# Substitutions in a nanobody designed against an Agrobacterium CdiI protein

The target is a CdiI immunity protein domain-containing protein from Agrobacterium.

Target sequence: MSNTTIIERIKTTWYDFSVGELALTAFIDNYHRDVDAPEGLPYPLIVEAREIAHELQALVWAIKEDCVVDTLPAFRSLTAWIAKVQALRN

Starting nanobody, numbered sequentially along the chain: QVQLQESGGGLVQAGGSLRLSCAASERTLGRYVVGWFRQGPGKEREFAAAINWALGSTYYADSVKGRFTISRDNDKNTVYLQMNSLKPDDTAVYYCAAVSLLNATGISDPSKYDYWGQGTQVTVSS

Predicted starting complex, target first:
Amino acid sequence: MSNTTIIERIKTTWYDFSVGELALTAFIDNYHRDVDAPEGLPYPLIVEAREIAHELQALVWAIKEDCVVDTLPAFRSLTAWIAKVQALRN
Amino acid sequence: QVQLQESGGGLVQAGGSLRLSCAASERTLGRYVVGWFRQGPGKEREFAAAINWALGSTYYADSVKGRFTISRDNDKNTVYLQMNSLKPDDTAVYYCAAVSLLNATGISDPSKYDYWGQGTQVTVSS
């Protein structure tokens, strides 16, 4: 990945994850890095993203422990957040 | 651990349709990418279609785009492959495969899938 904006990096990693080309754990690592970048997003979106990242990490733990877990709520939150970020368009 | 079982294969004339099913032992496939692969006579196993169960995102090999549709049924813990406009070249054993979202890194690469069904034969006659 060359010199891309935070928004473009997030869109790329989300797409790769969504089509099975990027593992969930790698997506979460990239997500954490991008949402904490100093030149990044409006503060309310950063706060929301941190909550989503915690939900995703809890999901990873549940899957690793072979717990029964519903993946849909966390992914719905992420998809909605991505749409907000895409609407910023800068 | 997930166990997968394919069904719905059979003999069909060119231009016809079949729907394959992949039933899973686990009650939810929401932690998996599920793919369909096929192996024709004397050929290597090749990618046909895949779905990220949680997101519903789908991906297709160029050779089947527009003719095949992958879908899911959460209540039945089953993935379907609807195959339309079948050609003799579609003749193959069709395999269902799955890999955890934690490890999914190559949607079209059979070596990247951890769990496999036994296969179901599809034969398309001229």

All structures here are computer models, and every effect on binding is predicted from them rather than measured.

## Ala104Gly and Gly106Lys

Once Ala104Gly and Gly106Lys are made in CDR3, the predicted interaction is severely undermined. In the starting design, the initial reference, Ala104 packs against target Gly20 and shares a backbone hydrogen bond with target Ala23, while Gly106 bonds to the Gly20 backbone. The candidate has no reliable pose. Added flexibility at 104 or bulk at 106 could disturb this close pairing of loops.

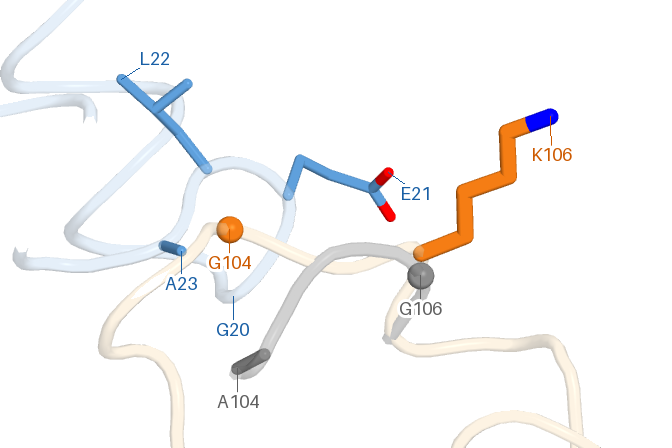
Ala104Gly and Gly106Lys laid onto the reference pose near target Gly20 to Ala23, with old side chains gray, new ones orange and target residues blue. In every panel, a dashed line is a polar contact in that particular model; the discussion ignores those that don't recur across predictions.

## Ser108His

Ser108His yields a binder predicted to grip the target more firmly than the reference does. Ser108, in CDR3, only grazes target Glu21, and the histidine finds no consistent partner. Binder Arg31 loses its hydrogen bond to target Cys67, and binder Leu102 its packing on target Leu24, so the contacts do not explain the gain. This candidate becomes the reference.

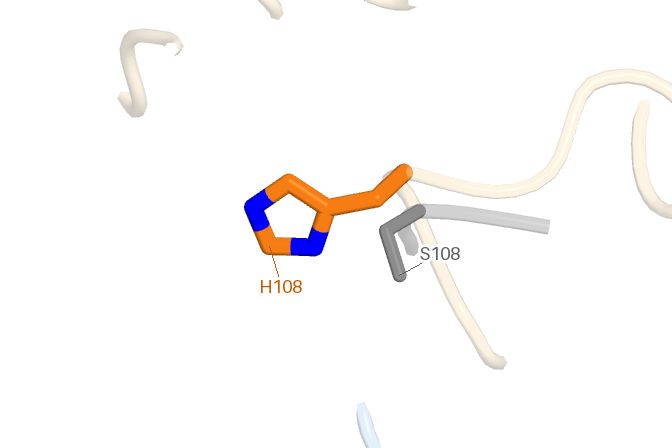
Ser108His, with no target residue close enough to be drawn.

## Leu101Phe

The Leu101Phe candidate's predicted engagement with the target fades. Leu101, in CDR3, packs on target Leu24 and hydrogen bonds to its backbone. Phenylalanine keeps both interactions and also reaches target Phe17, Ile63, Thr71 and Phe75. Other contacts shift in both directions, with binder Gly30 and Arg31 losing hydrogen bonds to target Thr71 and Ile63, respectively. Wider hydrophobic contact is apparently insufficient by itself, and Leu101 stays.

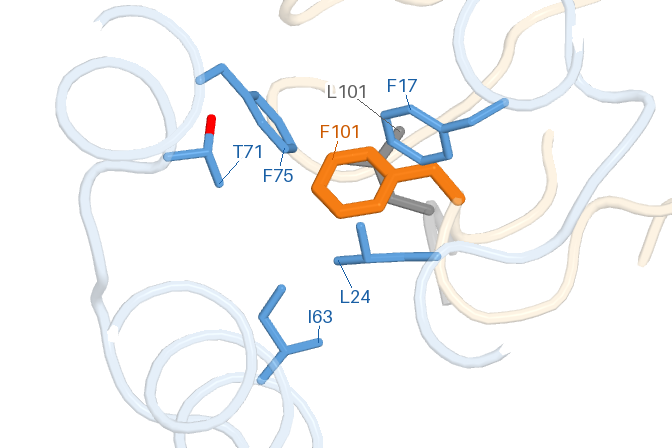
Leu101Phe among target Phe17, Leu24, Ile63, Thr71 and Phe75.

## Ser100Tyr and Asn103Arg

With Ser100Tyr and Asn103Arg, predicted binding comes out far weaker than for the reference. These CDR3 residues originally just brush target Ile63 and Ala23, respectively, and the candidate cannot be placed with confidence. Either larger side chain might crowd the interface or reshape the loop, but the pair cannot show which. Neither is kept.

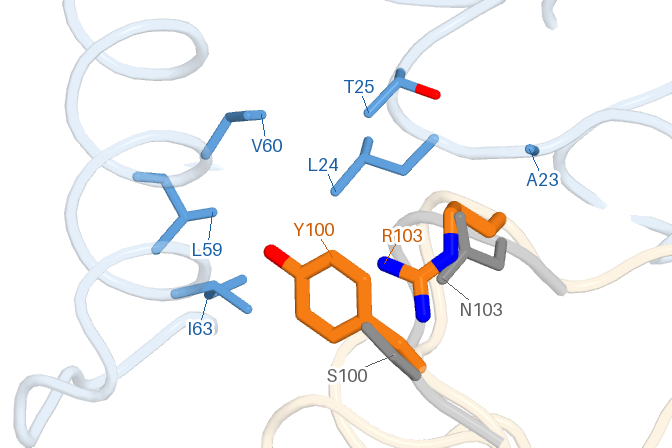
Ser100Tyr and Asn103Arg laid onto the reference pose near target Ala23, Leu24, Thr25 and Ile63.

## Arg31Thr

After Arg31Thr, the predicted affinity is about the same. Arg31, in CDR1, packs on target Ile63, hydrogen bonds to its backbone and forms a salt bridge with target Asp66. Threonine retains only the packing, and binder Gly30 and Ala54 also lose contacts. The arginine's polar interactions seem dispensable, perhaps because water competes for them. The reference is unchanged.

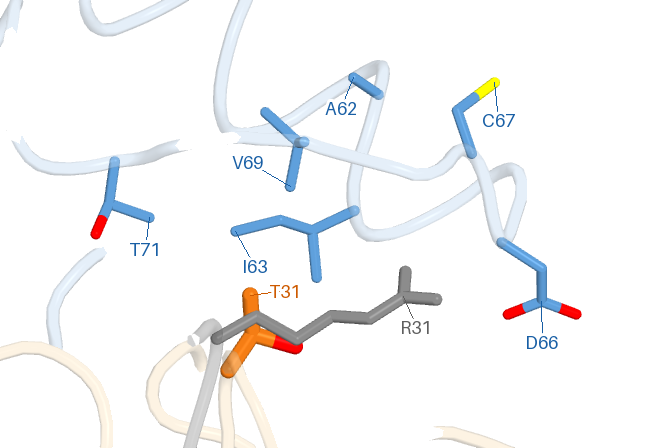
Arg31Thr near target Ile63, Asp66, Cys67 and Thr71.

## Arg31Thr and Leu101Tyr

Once Arg31Thr and Leu101Tyr are combined, the predicted interaction is strengthened. Thr31 again keeps only the packing on target Ile63. Tyr101 preserves the leucine's contacts with target Leu24 and adds packing on target Phe17 and Phe75. Binder Asn52 and Ala104 gain hydrogen bonds to the backbones of target Ser18 and Ala23, although some contacts elsewhere lapse.

Because Arg31Thr alone is neutral, the gain probably comes from tyrosine, at least alongside Thr31. Phenylalanine reaches the same aromatic residues without benefit, so the hydroxyl or the ring's exact placement may matter. Both substitutions enter the reference.

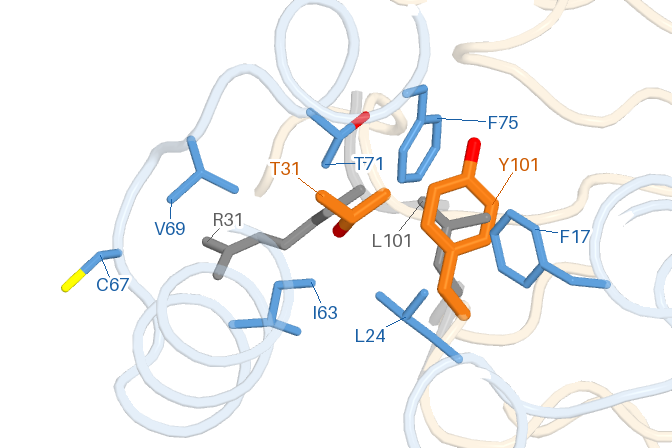
Leu101Tyr and Arg31Thr with target Phe17, Leu24, Ile63 and Phe75.

## Asn103Asp

Asn103Asp yields a binder predicted to grip the target far less firmly. Both side chains make only marginal contact with target Ala23, but in CDR2, Ala54 loses its packing on target Phe75 and Leu55 its packing on target Phe17. A negative charge may be poorly tolerated here, although the local contacts give no clear cause. Asn103 is retained.

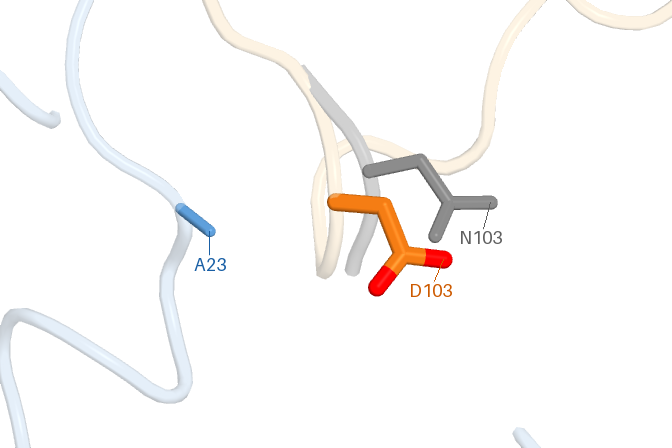
Asn103Asp beside target Ala23.

## Ala104His

The Ala104His candidate's predicted engagement fades sharply. Alanine's packing on target Gly20 and backbone bond to target Ala23 give way to glancing contacts. Binder Asn52 and Thr105 lose hydrogen bonds to target Ser18 and Gly20, while binder Leu102 gains bonds to target Leu24 and Thr25. The ring probably displaces CDR3 from a position that a methyl group permits, and it is not kept.

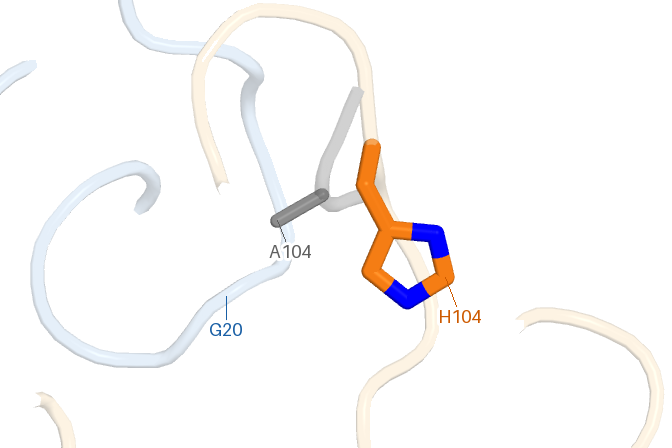
Ala104His beside target Gly20.

## Leu55His and Asn103Pro

With Leu55His and Asn103Pro, predicted binding comes out much weaker. In the reference, Leu55 rests on target Trp14, Phe17, Ser18 and Phe75, and Asn103 skims target Ala23. No dependable pose emerges for the candidate. Histidine brings polarity to a largely aromatic patch, and proline constrains the CDR3 backbone, so either could be responsible. Both are discarded.

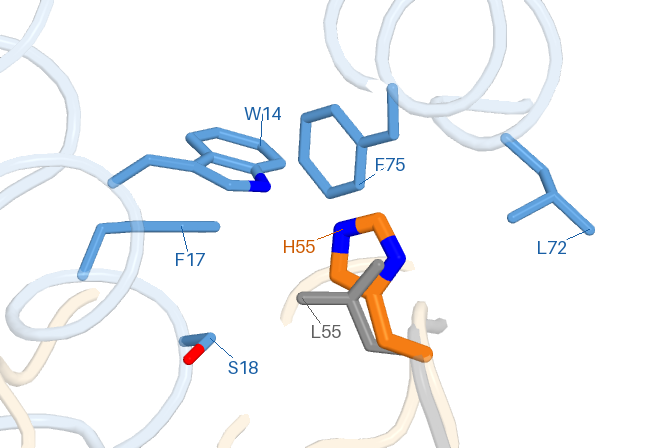
Leu55His laid onto the reference pose near target Trp14, Phe17, Ser18 and Phe75.

## Tyr101Asn

After Tyr101Asn, the predicted affinity is much lower. The tyrosine's packing on target Phe17, Leu24 and Phe75 disappears, along with the backbone bond to Leu24, leaving asparagine in faint contact with target Ala23 and Leu24. A short polar side chain presumably cannot cover this hydrophobic surface. Tyr101 remains.

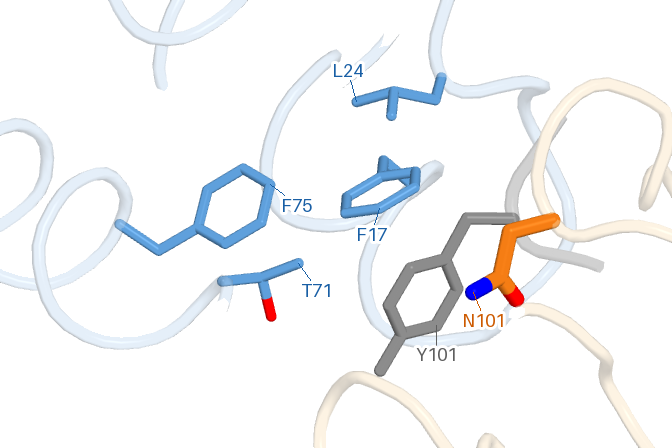
Tyr101Asn near target Phe17, Leu24, Thr71 and Phe75.

## Leu55Asp and Tyr101His

Once Leu55Asp and Tyr101His are made, the predicted interaction is badly undermined. Both original residues pack on target Phe17 and Phe75, and the candidate has no trustworthy pose. Burying aspartate's charge there would be costly, and histidine is smaller and more polar than tyrosine. Their effects cannot be separated, and the reference stands.

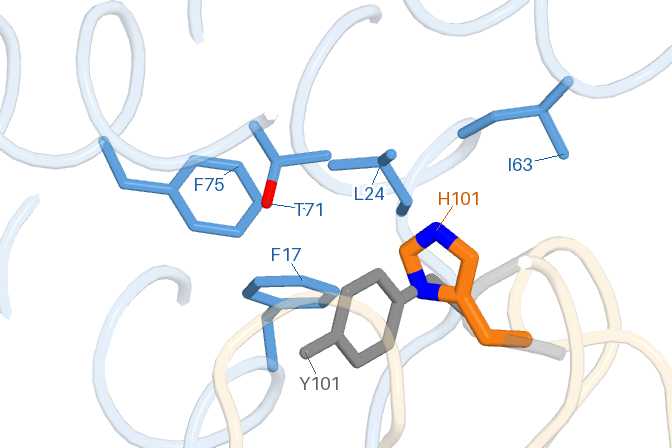
Tyr101His with target Phe17, Leu24, Ile63, Thr71 and Phe75.

## Tyr59Phe

Tyr59Phe yields a binder whose predicted grip is far looser than that of the reference. Either ring at this CDR2 position packs on target Val19, and the only other change is added packing of binder Leu102 on target Leu24. The contacts do not account for the loss, though the hydroxyl might support the nanobody's own loop structure. Tyrosine is retained.

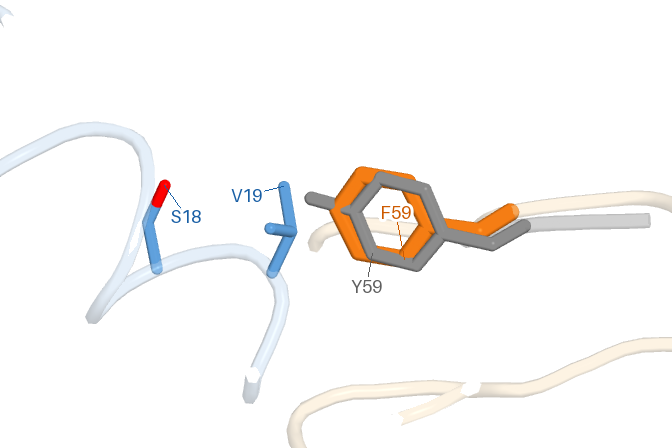
Tyr59Phe beside target Ser18 and Val19.

## Leu55Phe

The Leu55Phe candidate's predicted engagement weakens. Phenylalanine meets the same target residues as leucine, namely Trp14, Phe17, Ser18 and Phe75, so the contacts alone offer no explanation. The patch may select for shape as well as hydrophobicity, accommodating a branched side chain more readily than a flat ring. Leu55 stays.

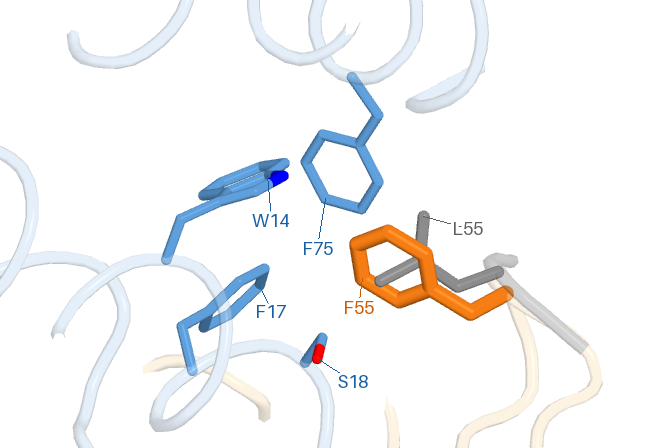
Leu55Phe against target Trp14, Phe17, Ser18 and Phe75.

## Ser100Tyr

With Ser100Tyr alone, predicted binding comes out far weaker. Serine makes only light contact with target Ile63, yet tyrosine leaves the complex without a reliable pose, suggesting that there is little room here. This substitution could suffice to explain the earlier result for its pairing with Asn103Arg, leaving the arginine's effect unknown. Ser100 is kept.

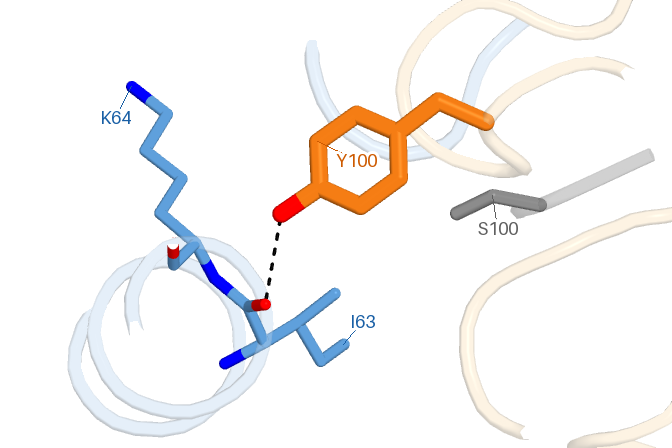
Ser100Tyr near target Ile63 and Lys64.

## Tyr101Phe and Ala104Lys

After Tyr101Phe and Ala104Lys, the predicted affinity is lower. Phe101 reproduces the tyrosine's contacts, whereas Lys104 loses the packing on target Gly20 and the backbone bond to target Ala23. The surrounding hydrogen bonds rearrange as they do with Ala104His, which hints that bulk at 104 again shifts the loop. The missing hydroxyl at 101 may also contribute, and neither substitution is adopted.

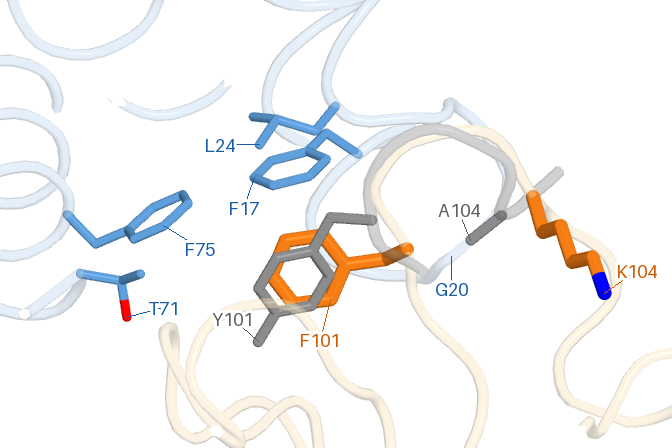
Tyr101Phe and Ala104Lys with target Phe17, Gly20, Leu24 and Phe75.

## Ala54Val and Ala104Tyr

Once Ala54Val and Ala104Tyr are introduced, the predicted interaction is greatly weakened. The alanines pack on target Phe75 and Gly20, respectively, and enlarging both leaves no convincing pose. Crowding at 104 would agree with the histidine and lysine candidates, but a cost from valine cannot be excluded. Both alanines remain.

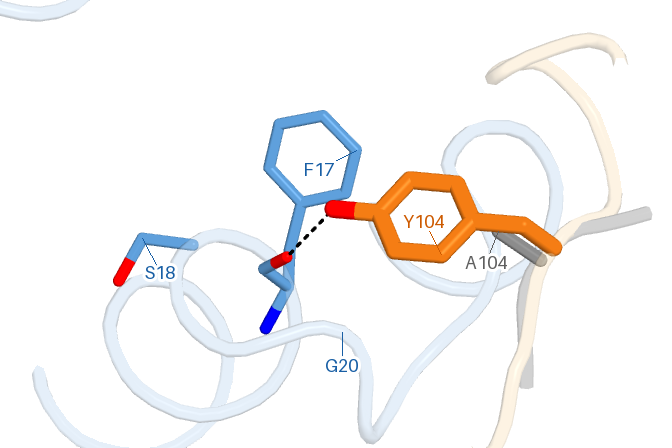
Ala104Tyr near target Phe17, Ser18 and Gly20.

## Ser57Tyr

Ser57Tyr yields a binder predicted to grip the target about as firmly as the reference. In CDR2, serine's slight contact with target Ser18 becomes packing by the ring, while binder Leu55 loses its packing on target Phe17. These changes may offset each other. The position seems to tolerate bulk without profiting from it, and the reference keeps serine.

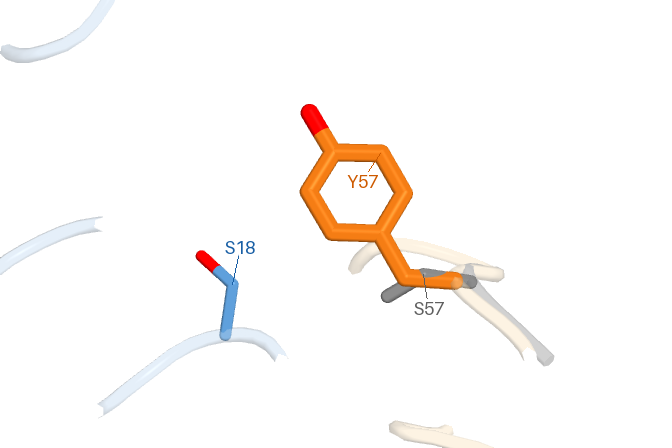
Ser57Tyr beside target Ser18.

## Leu102His

The Leu102His candidate's predicted engagement falls steeply. Leu102, in CDR3, packs against Val60, Ile63 and Lys64 on a target helix, whereas histidine holds only Lys64. Binder Ala104 also loses its packing on target Gly20. A polar ring is probably a poor match for the aliphatic surface of Val60 and Ile63, and leucine is retained.

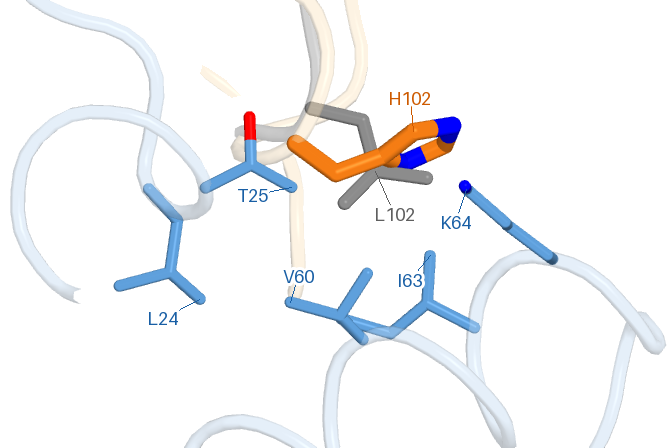
Leu102His near target Leu24, Thr25, Val60, Ile63 and Lys64.

## Ile107Arg

With Ile107Arg, predicted binding comes out stronger than for the reference. Ile107, in CDR3, packs on target Val19 and Gly20 and hydrogen bonds through its backbone to target Glu21, while arginine merely grazes Glu21. Binder Ser57 gains packing on target Ser18, and binder Gly106 loses its backbone bond to target Gly20. Attraction to the acidic Glu21 is plausible, but no salt bridge appears and the contacts leave the gain unexplained. The substitution is carried forward.

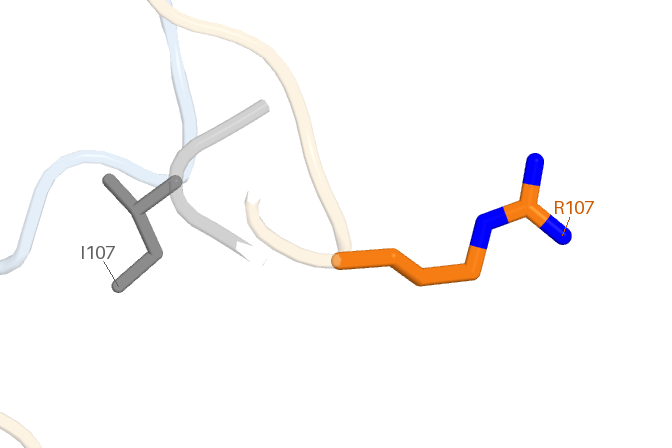
Ile107Arg with the previous binder laid onto the new pose, and no target residue close enough to be drawn.

## The resulting design

The best design carries Arg31Thr, Leu101Tyr, Ile107Arg and Ser108His, and is predicted to bind far more strongly than the starting nanobody.

Its sequence is: QVQLQESGGGLVQAGGSLRLSCAASERTLGTYVVGWFRQGPGKEREFAAAINWALGSTYYADSVKGRFTISRDNDKNTVYLQMNSLKPDDTAVYYCAAVSYLNATGRHDPSKYDYWGQGTQVTVSS

In its confidently modelled interface, binder His108 now packs on target Gly20 and hydrogen bonds to the backbone of target Val19. Binder Ala104 packs on target Leu22, and binder Arg27 forms a salt bridge with target Asp66.

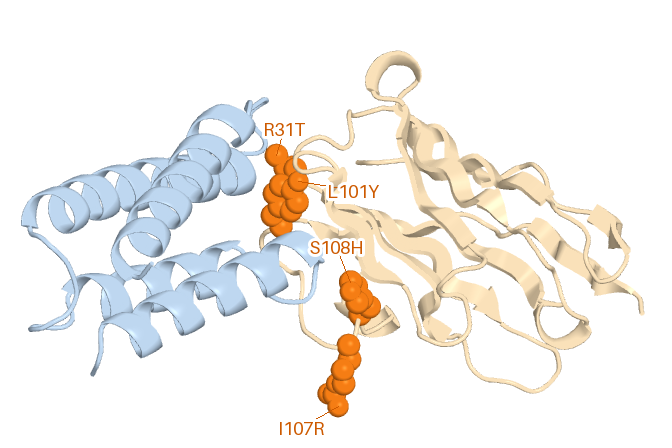
The whole final complex, with the target pale blue, the binder pale orange and side chains that differ from the start as orange spheres.

## What the predictions favor

The predictions favor hydrophobic side chains of particular shapes at the centre of the interface. Binder Leu55 covers target Trp14, Phe17 and Phe75, and is preferred to phenylalanine. Binder Tyr101 shares Phe17 and Phe75 and pairs with the backbone of target Leu24, while binder Leu102 covers target Val60, Ile63 and Lys64.

Around this core, the binder does best with small residues at 100 and 104, asparagine rather than aspartate at 103, and tyrosine with its hydroxyl at 59, against target Val19. Positions 31 and 57 are more permissive. Arg107 and His108 are favored near the target's Val19 to Glu21 segment, for reasons that remain uncertain.

The substitutions to avoid are those that put small polar or charged groups on the hydrophobic core, or bulk where CDR3 runs close to the target. Added contacts alone are a poor guide to predicted binding.